User: The target is a DUF7344 domain-containing protein, possibly just one domain of it, and the binder is an 89-residue minibinder. Here are the two starting sequences.
Target: MTASIDESTDDQLELTEDVIFSLLASQRRRDLLRYVAHAGAEVPISMITEHVTGNETDGGVPSTKSQLKAVYVSLYQTHIPQLVEAGVVEYDPDTKVVRLTQRAEPLLAYLSFDPTATDRGLLAKVFRRRRDHEVE
Starting binder: MSRPERLLREYAKIARELVEKEASEEEIEEYFRRDPDAAIGVVYGAYKYLSEEERRKFLRIAEVIYRFFSRVDPSVARIILHIIRRMER

This is the structural model for those sequences.
């Protein structure tokens, strides 16, 4: 069964950090991932477009048709295809919905809020030690 | 070379340029205000592709980027902090 070879290889391969951080670089991809995760189900690309566009426009000013179209085009032509290629989301062209896969989990972990602030003390030590070491 | 690798190497060149010109805090903030989508790539590209000496010099720049995004996009700042921790290993 040829599908098992290709799908098994892709399903068994962990995402590299290169891929993870490249995907997380775009605000629009981060917004998409958060929005679909909070929905907990499949989300139409049209609703994702409205959400992402709303984040980019002034909340007191309605999004224009031109702004919505620009975001839609970028999602459809660039961001969703990259997420699908990495196996992070699935897109159904018949229903036009997006859903997350299990591979989204490491990306969502980076996007989740962490209130512990345990890294605050480490950050101070790291930058203070580095500054002393790099006396210029 | 894969697309992510090519892109990250281009971001590493940006990181190297910022180190070499000894970019001021204002120059760093203006760069990433203009192109915020570059931030994670520049920091990660620096981690992966700069020499150890260059990474040490970049840490000052990484601190500026971290503080800037702590004000404007804390989720980006947290990702940057995670990468900075990797630079220390």
Which part of the target does the binder sit on?

Expert: Mostly on helices. One patch runs through target residues E17, D18, F21, S22, L24 and A25 to S26 and Q27 at the helix end, with R30 and R34 nearby. Another combines Y110, L111, F113 and D114 with L122, L123, V126 and F127. So the surface mixes greasy residues with acidic ones (E17, D18, E85) and basic ones (R30, R34). The binder answers mainly with helices 1, 3 and 5: for example, its I40 and I79 pack on F21, and its K48 pairs with D18. All of this is computed, structures and outcomes alike: each result is a predicted shift in binding, and none has been measured.

User: Take D37Q first. What does D37 do before the change?

Expert: D37 is on binder helix 3. It packs on the target's S26, and its side chain hydrogen-bonds to the backbone of Q27. With glutamine there, a large predicted loss follows, so the starting design stays the working design. Q37 only grazes A25 and S26, and the bond to Q27 is gone. Elsewhere, the binder's H82 loses its hydrogen bond to Y110. Glutamine is longer than aspartate and uncharged, which probably suits this spot less well.

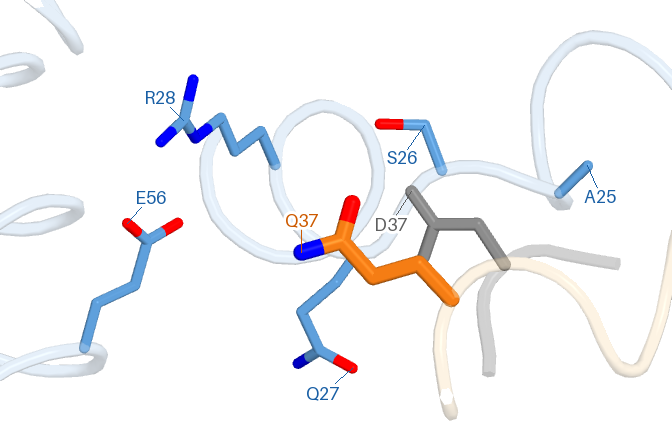
Close-up of D37Q, with the old side chain in gray, the new one in orange and target residues, including S26 and Q27, in blue. These views use one predicted model apiece and draw its polar contacts as dashes; some don't hold up in repeat predictions, and the text doesn't count them.

User: The next variant carries three mutations: Y47I, L59E and I79V. What are those residues touching?

Expert: Y47, on helix 3, has no steady target contact. L59, on helix 4, packs on the target's R130. I79, on helix 5, packs on F21, L24 and Y110. Together, the three mutations are predicted to be strongly deleterious, and none is kept. The binder shifts its pose. I47 now packs on V126 and F127, and E59 forms a salt bridge with R128, but V79 merely brushes L111. I40 also loses its packing on F21, and D73 its salt bridge with R30. Valine is smaller than isoleucine, so a weaker hold on F21 may contribute, though the variant can't separate the three effects.

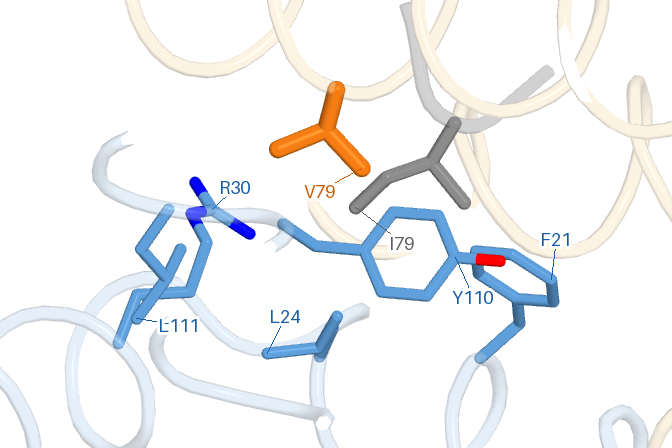
Close-up of I79V from this variant, with target residues F21, L24, R30, Y110 and L111.

User: And S75T, on its own?

Expert: S75 is near the start of helix 5 and makes only slight contact with the target's R30 and R34. The modelled interface improves plainly with threonine, so S75T is carried forward into the working design. T75 packs on L111, and the binder's Y49 gains a hydrogen bond to D18. The likely reason is threonine's extra methyl group, which offers L111 a little more nonpolar surface.

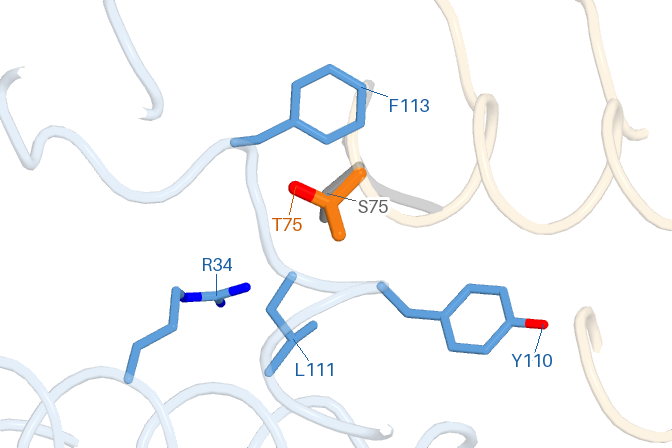
Close-up of S75T, the old binder laid onto the new pose, with target residues R34, Y110, L111 and F113.

User: Back to position 37, now with D37L. The aspartate still packs on S26 and bonds to the Q27 backbone. Does a greasy side chain do as well?

Expert: No: D37L is expected to reduce affinity by a wide margin, and D37 stays. The model settles on no trustworthy pose for this variant, so there are no new contacts to interpret. Leucine has neither the charge nor the hydrogen-bonding ability of aspartate, which fits the result.

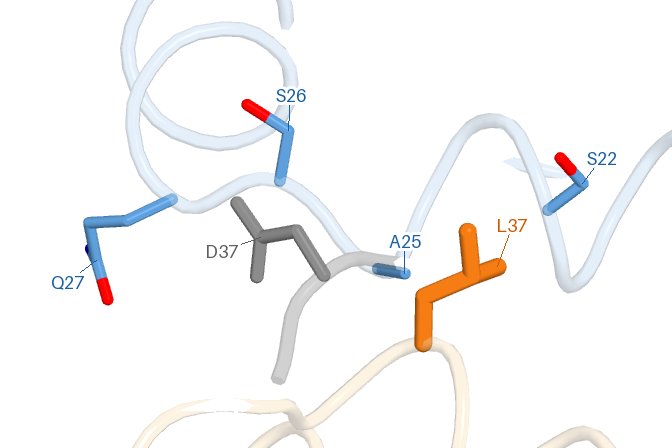
Close-up of D37L, with target residues S22, A25, S26 and Q27.

User: Now a triple: Y11W, R86K and E88L. Where do these start from?

Expert: Y11, on helix 1, has no steady contact in the working design, and neither does E88 on helix 5. R86, also on helix 5, forms a salt bridge with the target's E17. As a set, the mutations bring a plain predicted gain, and all three join S75T in the working design. W11 packs on S22 and A25, L88 packs on V126, and K86 keeps the salt bridge with E17. R3 also gains packing on Q82, and R85 on L122, while Y49 gives up its bond to D18. The added nonpolar contact from W11 and L88 is a reasonable explanation, but the credit can't be divided among the three.

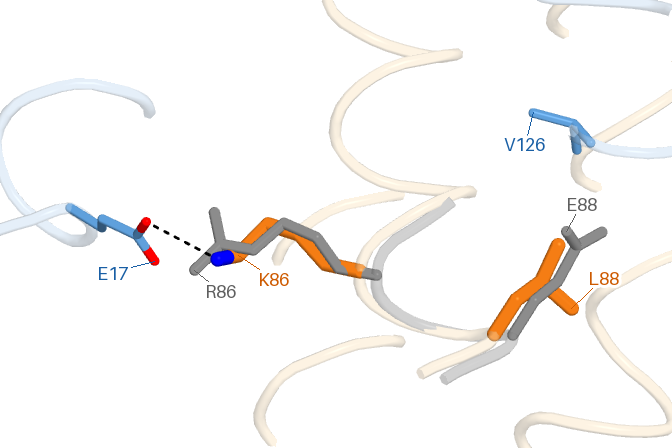
Close-up of R86K and E88L, the old binder laid onto the new pose, with target residues E17 and V126.

User: What about D37E, Y44L and K86R together?

Expert: D37 has its usual contacts with S26 and Q27. Y44, on helix 3, packs on E17, D18 and F21 and hydrogen-bonds to D18. K86 holds its salt bridge with E17. Predicted binding is greatly reduced, and the working design is unchanged. Again no reliable pose emerges, so the new contacts can't be described. Leucine can't replace the tyrosine's hydrogen bond to D18, which may be part of the cause, but the three mutations remain entangled.

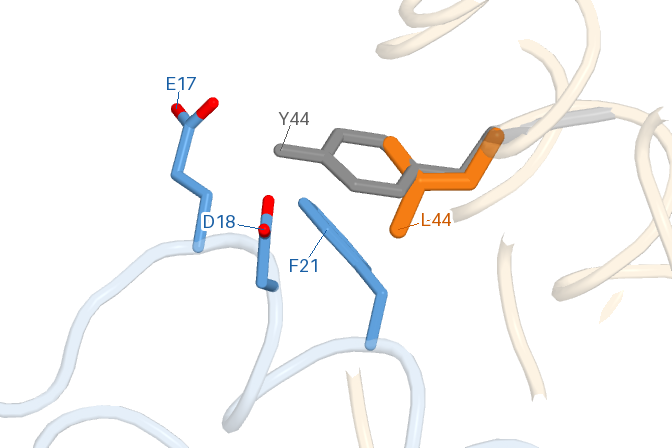
Close-up of Y44L, the variant laid onto the earlier design's pose, with target residues E17, D18 and F21.

User: Then D37V alone, a smaller hydrophobic residue in place of the aspartate that holds S26 and Q27?

Expert: The predicted loss is large here too, and D37 is retained. The model offers no dependable pose. Like leucine, valine is uncharged and can't make the side-chain hydrogen bond to Q27, so being smaller doesn't appear to rescue it.

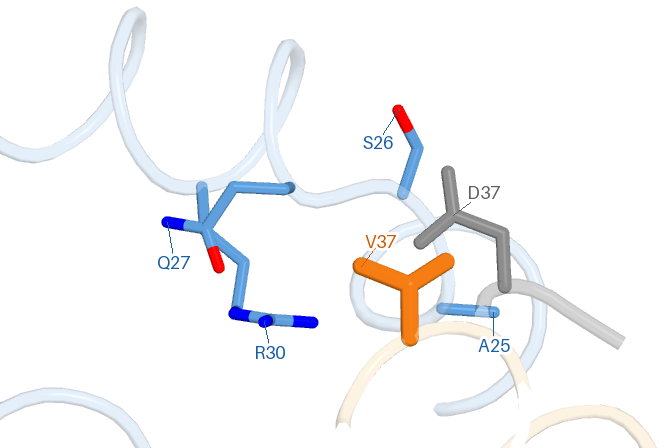
Close-up of D37V, with target residues A25, S26, Q27 and R30.

User: Consider K48Y, D73P and V76I. What would be given up?

Expert: K48, on helix 3, packs on the target's D18 and forms a salt bridge with it. D73, in the loop before helix 5, forms a salt bridge with R30. V76, on helix 5, touches R30 only lightly. The combination is predicted to be highly deleterious and is dropped. Its pose is too uncertain to show what replaces the old contacts. Neither tyrosine nor proline carries the charge needed for the lost salt bridges, a plausible cause, though no single mutation can be blamed.

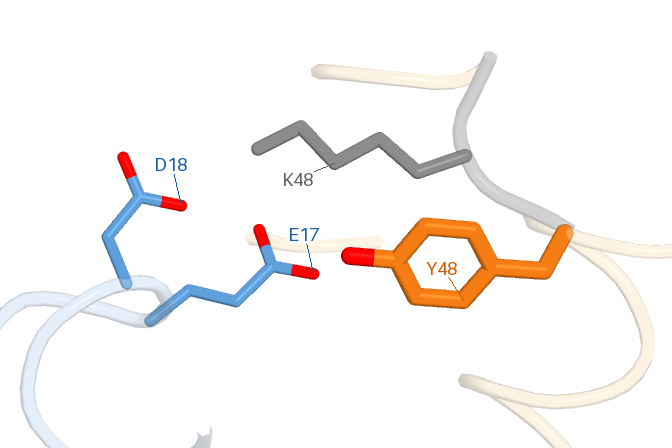
Close-up of K48Y from this variant, with target residues E17 and D18.

User: E63D is a gentler change. What is E63 doing?

Expert: It sits on helix 4 and packs on the target's F127. Shortening it to aspartate is predicted to be neutral, and the working design keeps E63. D63 still packs on F127. The charge and the contact both survive, which fits the lack of change.

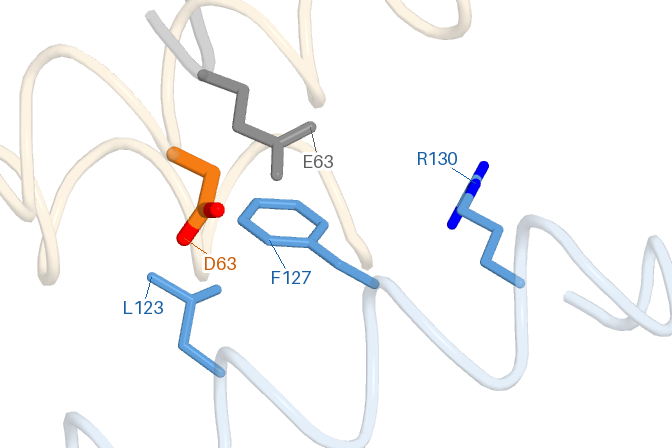
Close-up of E63D, with target residues L123, F127 and R130.

User: Next, L8Q, D37N and L88F in one variant?

Expert: L8, on helix 1, packs on D18; D37 is at S26 and Q27 as before; L88 packs on V126. The modelled interface deteriorates, plainly though not drastically, and the mutations are set aside. N37 keeps both of the aspartate's contacts. Q8's side chain hydrogen-bonds to the backbone of D18. F88, however, no longer packs on V126; only its own backbone reaches the target, with a hydrogen bond to R129. Y44 and L59 pick up contacts with D18 and F127. The lost V126 packing may matter, but the variant doesn't isolate it.

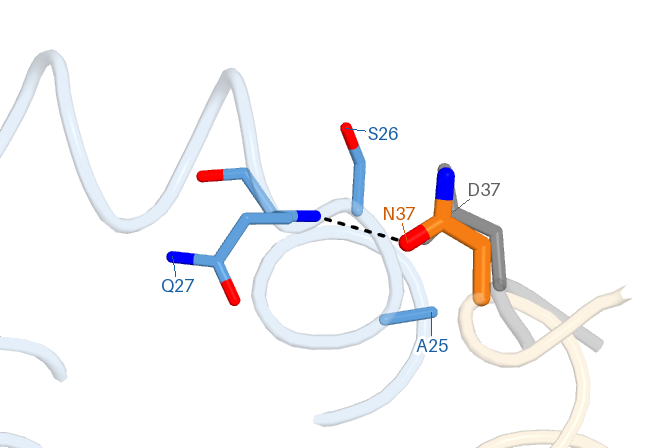
Close-up of D37N from this variant, with target residues A25, S26 and Q27.

User: And D37R with Y66L and L81R?

Expert: D37 is the main contact of the three, since Y66 on helix 4 and L81 on helix 5 each touch the target's L123 only lightly. A large predicted loss results, and the working design stands. The pose shifts: R37 just skims A25 and S26, while L66 and R81 have no steady contact. K48 loses its packing on D18, E63 its packing on F127, and D73 its salt bridge with R30. Arginine reverses the charge at position 37 and is much bulkier, a likely contributor alongside the other two changes.

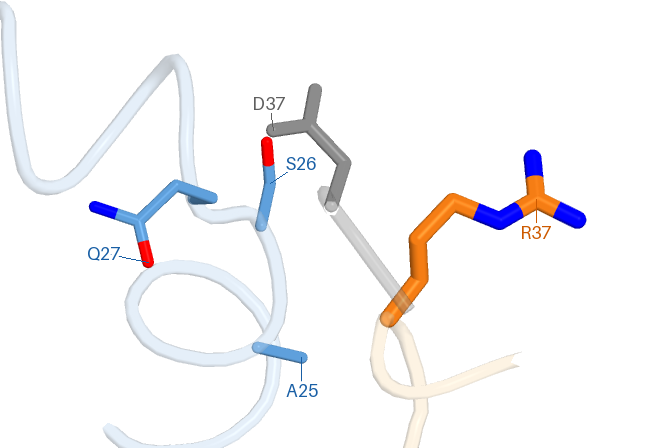
Close-up of D37R from this variant, with target residues A25, S26 and Q27.

User: How about D37I, T75V and I79V?

Expert: Before the change, D37 contacts S26 and Q27, T75 packs on L111, and I79 packs on F21 and Y110. This variant is expected to reduce affinity severely, so nothing is carried forward. With no pose to rely on, the replacements' contacts stay unknown. Isoleucine at 37 lacks the aspartate's charge and hydrogen bond, which may explain part of the loss; the shares of T75V and I79V can't be told.

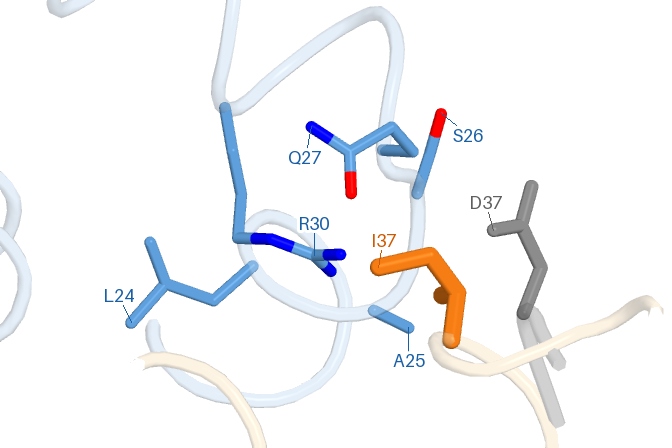
Close-up of D37I, the variant laid onto the earlier design's pose, with target residues L24, A25, S26, Q27 and R30.

User: Now R3W, D37S and Y44F?

Expert: R3, on helix 1, packs on the target's Q82 and forms a salt bridge with E85. D37 and Y44 have the contacts already described. Predicted binding is much reduced, and the working design doesn't change. W3 packs on S22, L23 and Q82, and R85 gains a salt bridge with D119. Against that, S37 scarcely meets A25, and F44 keeps its packing on E17, D18 and F21 but not the hydrogen bond to D18. Lost polar contacts at 37 and 44 are the likelier cause, though their shares are unknown.

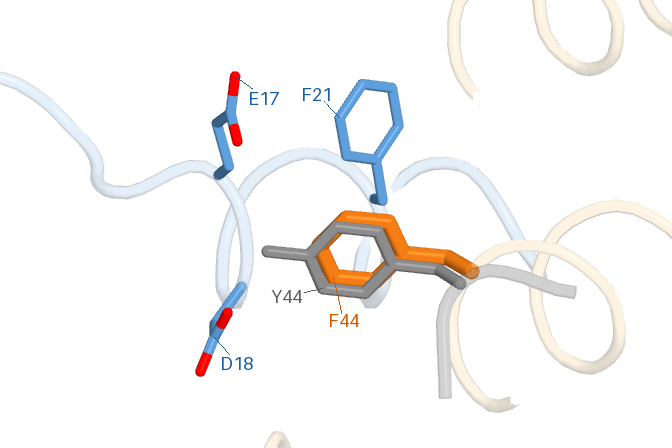
Close-up of Y44F from this variant, with target residues E17, D18 and F21.

User: R3E by itself reverses the charge facing E85. What does that do?

Expert: R3's packing on Q82 and its salt bridge with E85 are both at stake, yet predicted binding is essentially unchanged. R3 stays in the working design. E3 makes no steady contact with the target. The contacts alone would suggest a loss, so they don't explain this result; perhaps R3 adds little to begin with.

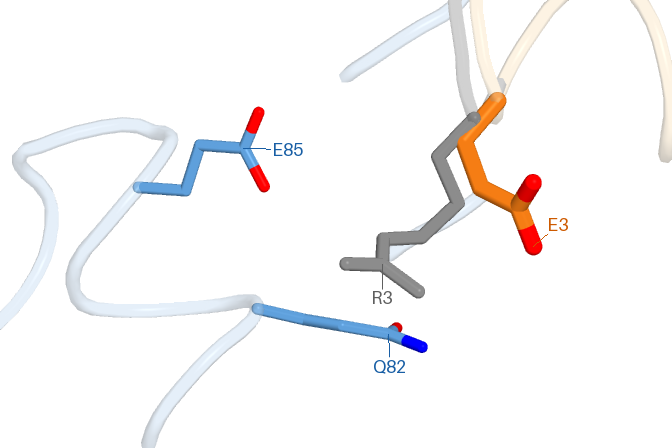
Close-up of R3E, with target residues Q82 and E85.

User: Then I40Q, E63A and L81A?

Expert: I40, on helix 3, packs on F21, L24 and A25. E63 packs on F127, and L81 lightly touches L123. The outcome is a large predicted loss, and all three mutations are discarded. Q40 gains hydrogen bonds to R30 and to the backbone of F21 and L24, and still packs on L24 and A25, but not on F21. A63 and A81 make only faint contacts, and K48 loses its packing on D18. R56 does gain contact with H133, and Y66 with L122. The new polar contacts apparently don't make up for the lost nonpolar ones, though three changes are mixed here.

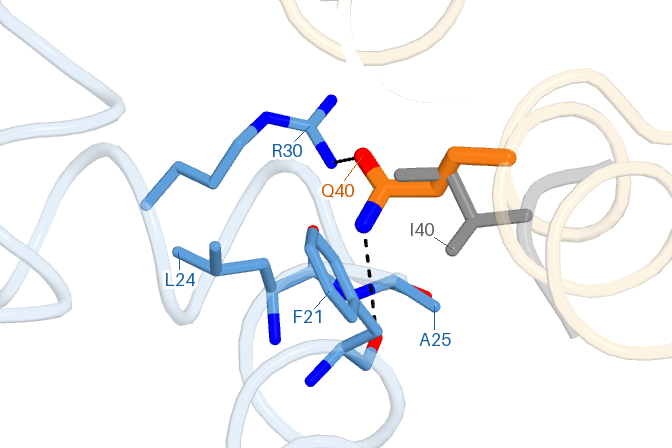
Close-up of I40Q from this variant, with target residues F21, L24, A25 and R30.

User: D37E alone keeps the acid and adds length. Does it hold on to S26 and Q27?

Expert: It does, yet the mutation still brings a plain predicted loss, and D37 remains. E37 packs on S26 and hydrogen-bonds to the backbone of Q27, just as the aspartate does, and R85 even gains a salt bridge with D119. The listed contacts don't account for the drop. Glutamate's extra length is one possible reason.

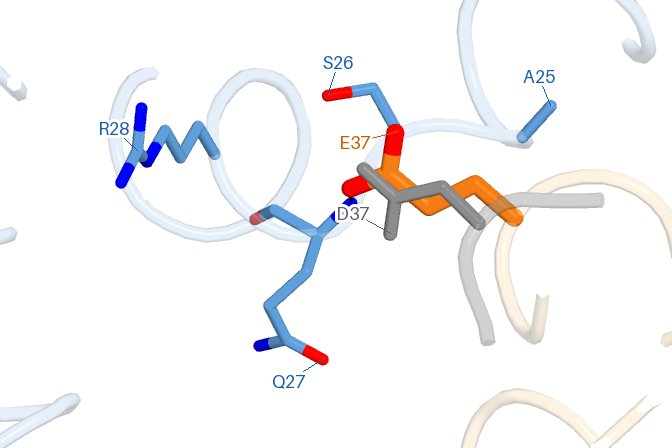
Close-up of D37E, with target residues A25, S26, Q27 and R28.

User: And Y66W, where the tyrosine only lightly touches L123?

Expert: This one is predicted to be neutral, so Y66 stays. W66 has no steady contact with the target, and R85 loses its packing on L122. Since Y66 touches so little to start with, a small effect is unsurprising.

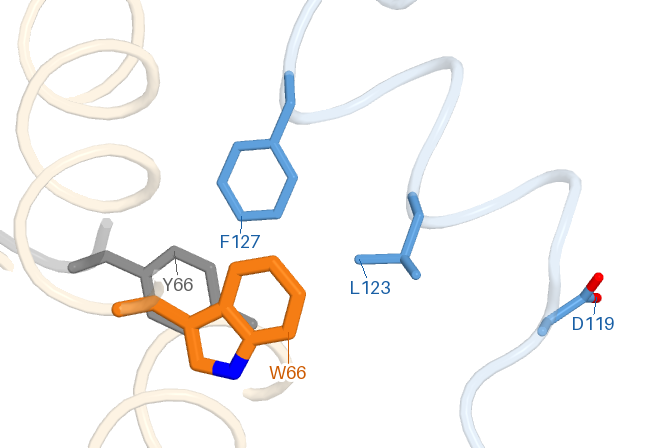
Close-up of Y66W, with target residues D119, L123 and F127.

User: Which design comes out best overall, and what does it look like?

Expert: It is the starting design plus S75T, Y11W, R86K and E88L, with a large predicted gain over the start and a confidently modelled interface.
Final binder: MSRPERLLREWAKIARELVEKEASEEEIEEYFRRDPDAAIGVVYGAYKYLSEEERRKFLRIAEVIYRFFSRVDPTVARIILHIIRKMLR

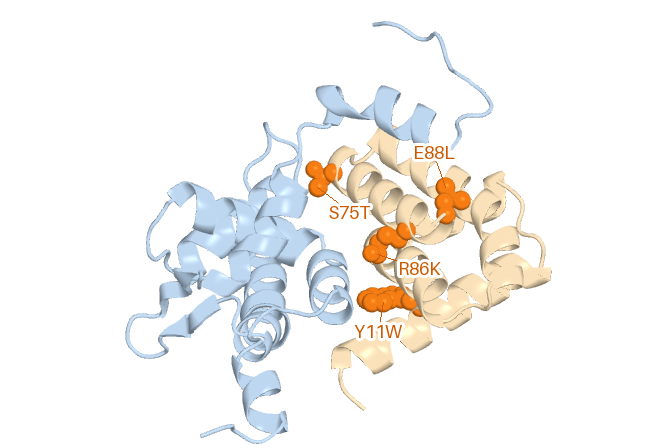
The whole final complex, with the target in pale blue, the binder in pale orange and the side chains that differ from the start as orange spheres.

User: So what does this target want from a binder?

Expert: Above all, the predictions favor aspartate at position 37, against S26 and Q27. Glutamine, leucine, valine and glutamate are each predicted to be worse there on their own, glutamate less severely than the others. Variants that include asparagine, arginine, isoleucine or serine also lose, though other mutations accompany those. Matching the contacts isn't enough, as glutamate shows.

Around F21, the predictions favor nonpolar side chains: isoleucine at 40 and 79, with tyrosine at 44 also bonding to D18. Glutamine at 40, valine at 79, and leucine or phenylalanine at 44 appear only in losing combinations, so the case for each is suggestive. Threonine at 75, against L111, has clearer support because it was changed alone. Tryptophan at 11, against S22 and A25, and leucine at 88, against V126, arrive together with K86, so their separate worth is unknown.

Charge should complement the target: a basic residue at 48 for D18 and at 86 for E17, and an acidic one at 73 for R30. The evidence for 48 and 73 comes from a single combined variant. Some positions look forgiving: R3 to glutamate, E63 to aspartate and Y66 to tryptophan all leave predicted binding about the same. What the predictions warn against most clearly is replacing D37, and, less certainly, trading away the nonpolar packing on F21 or the charges that face D18 and R30.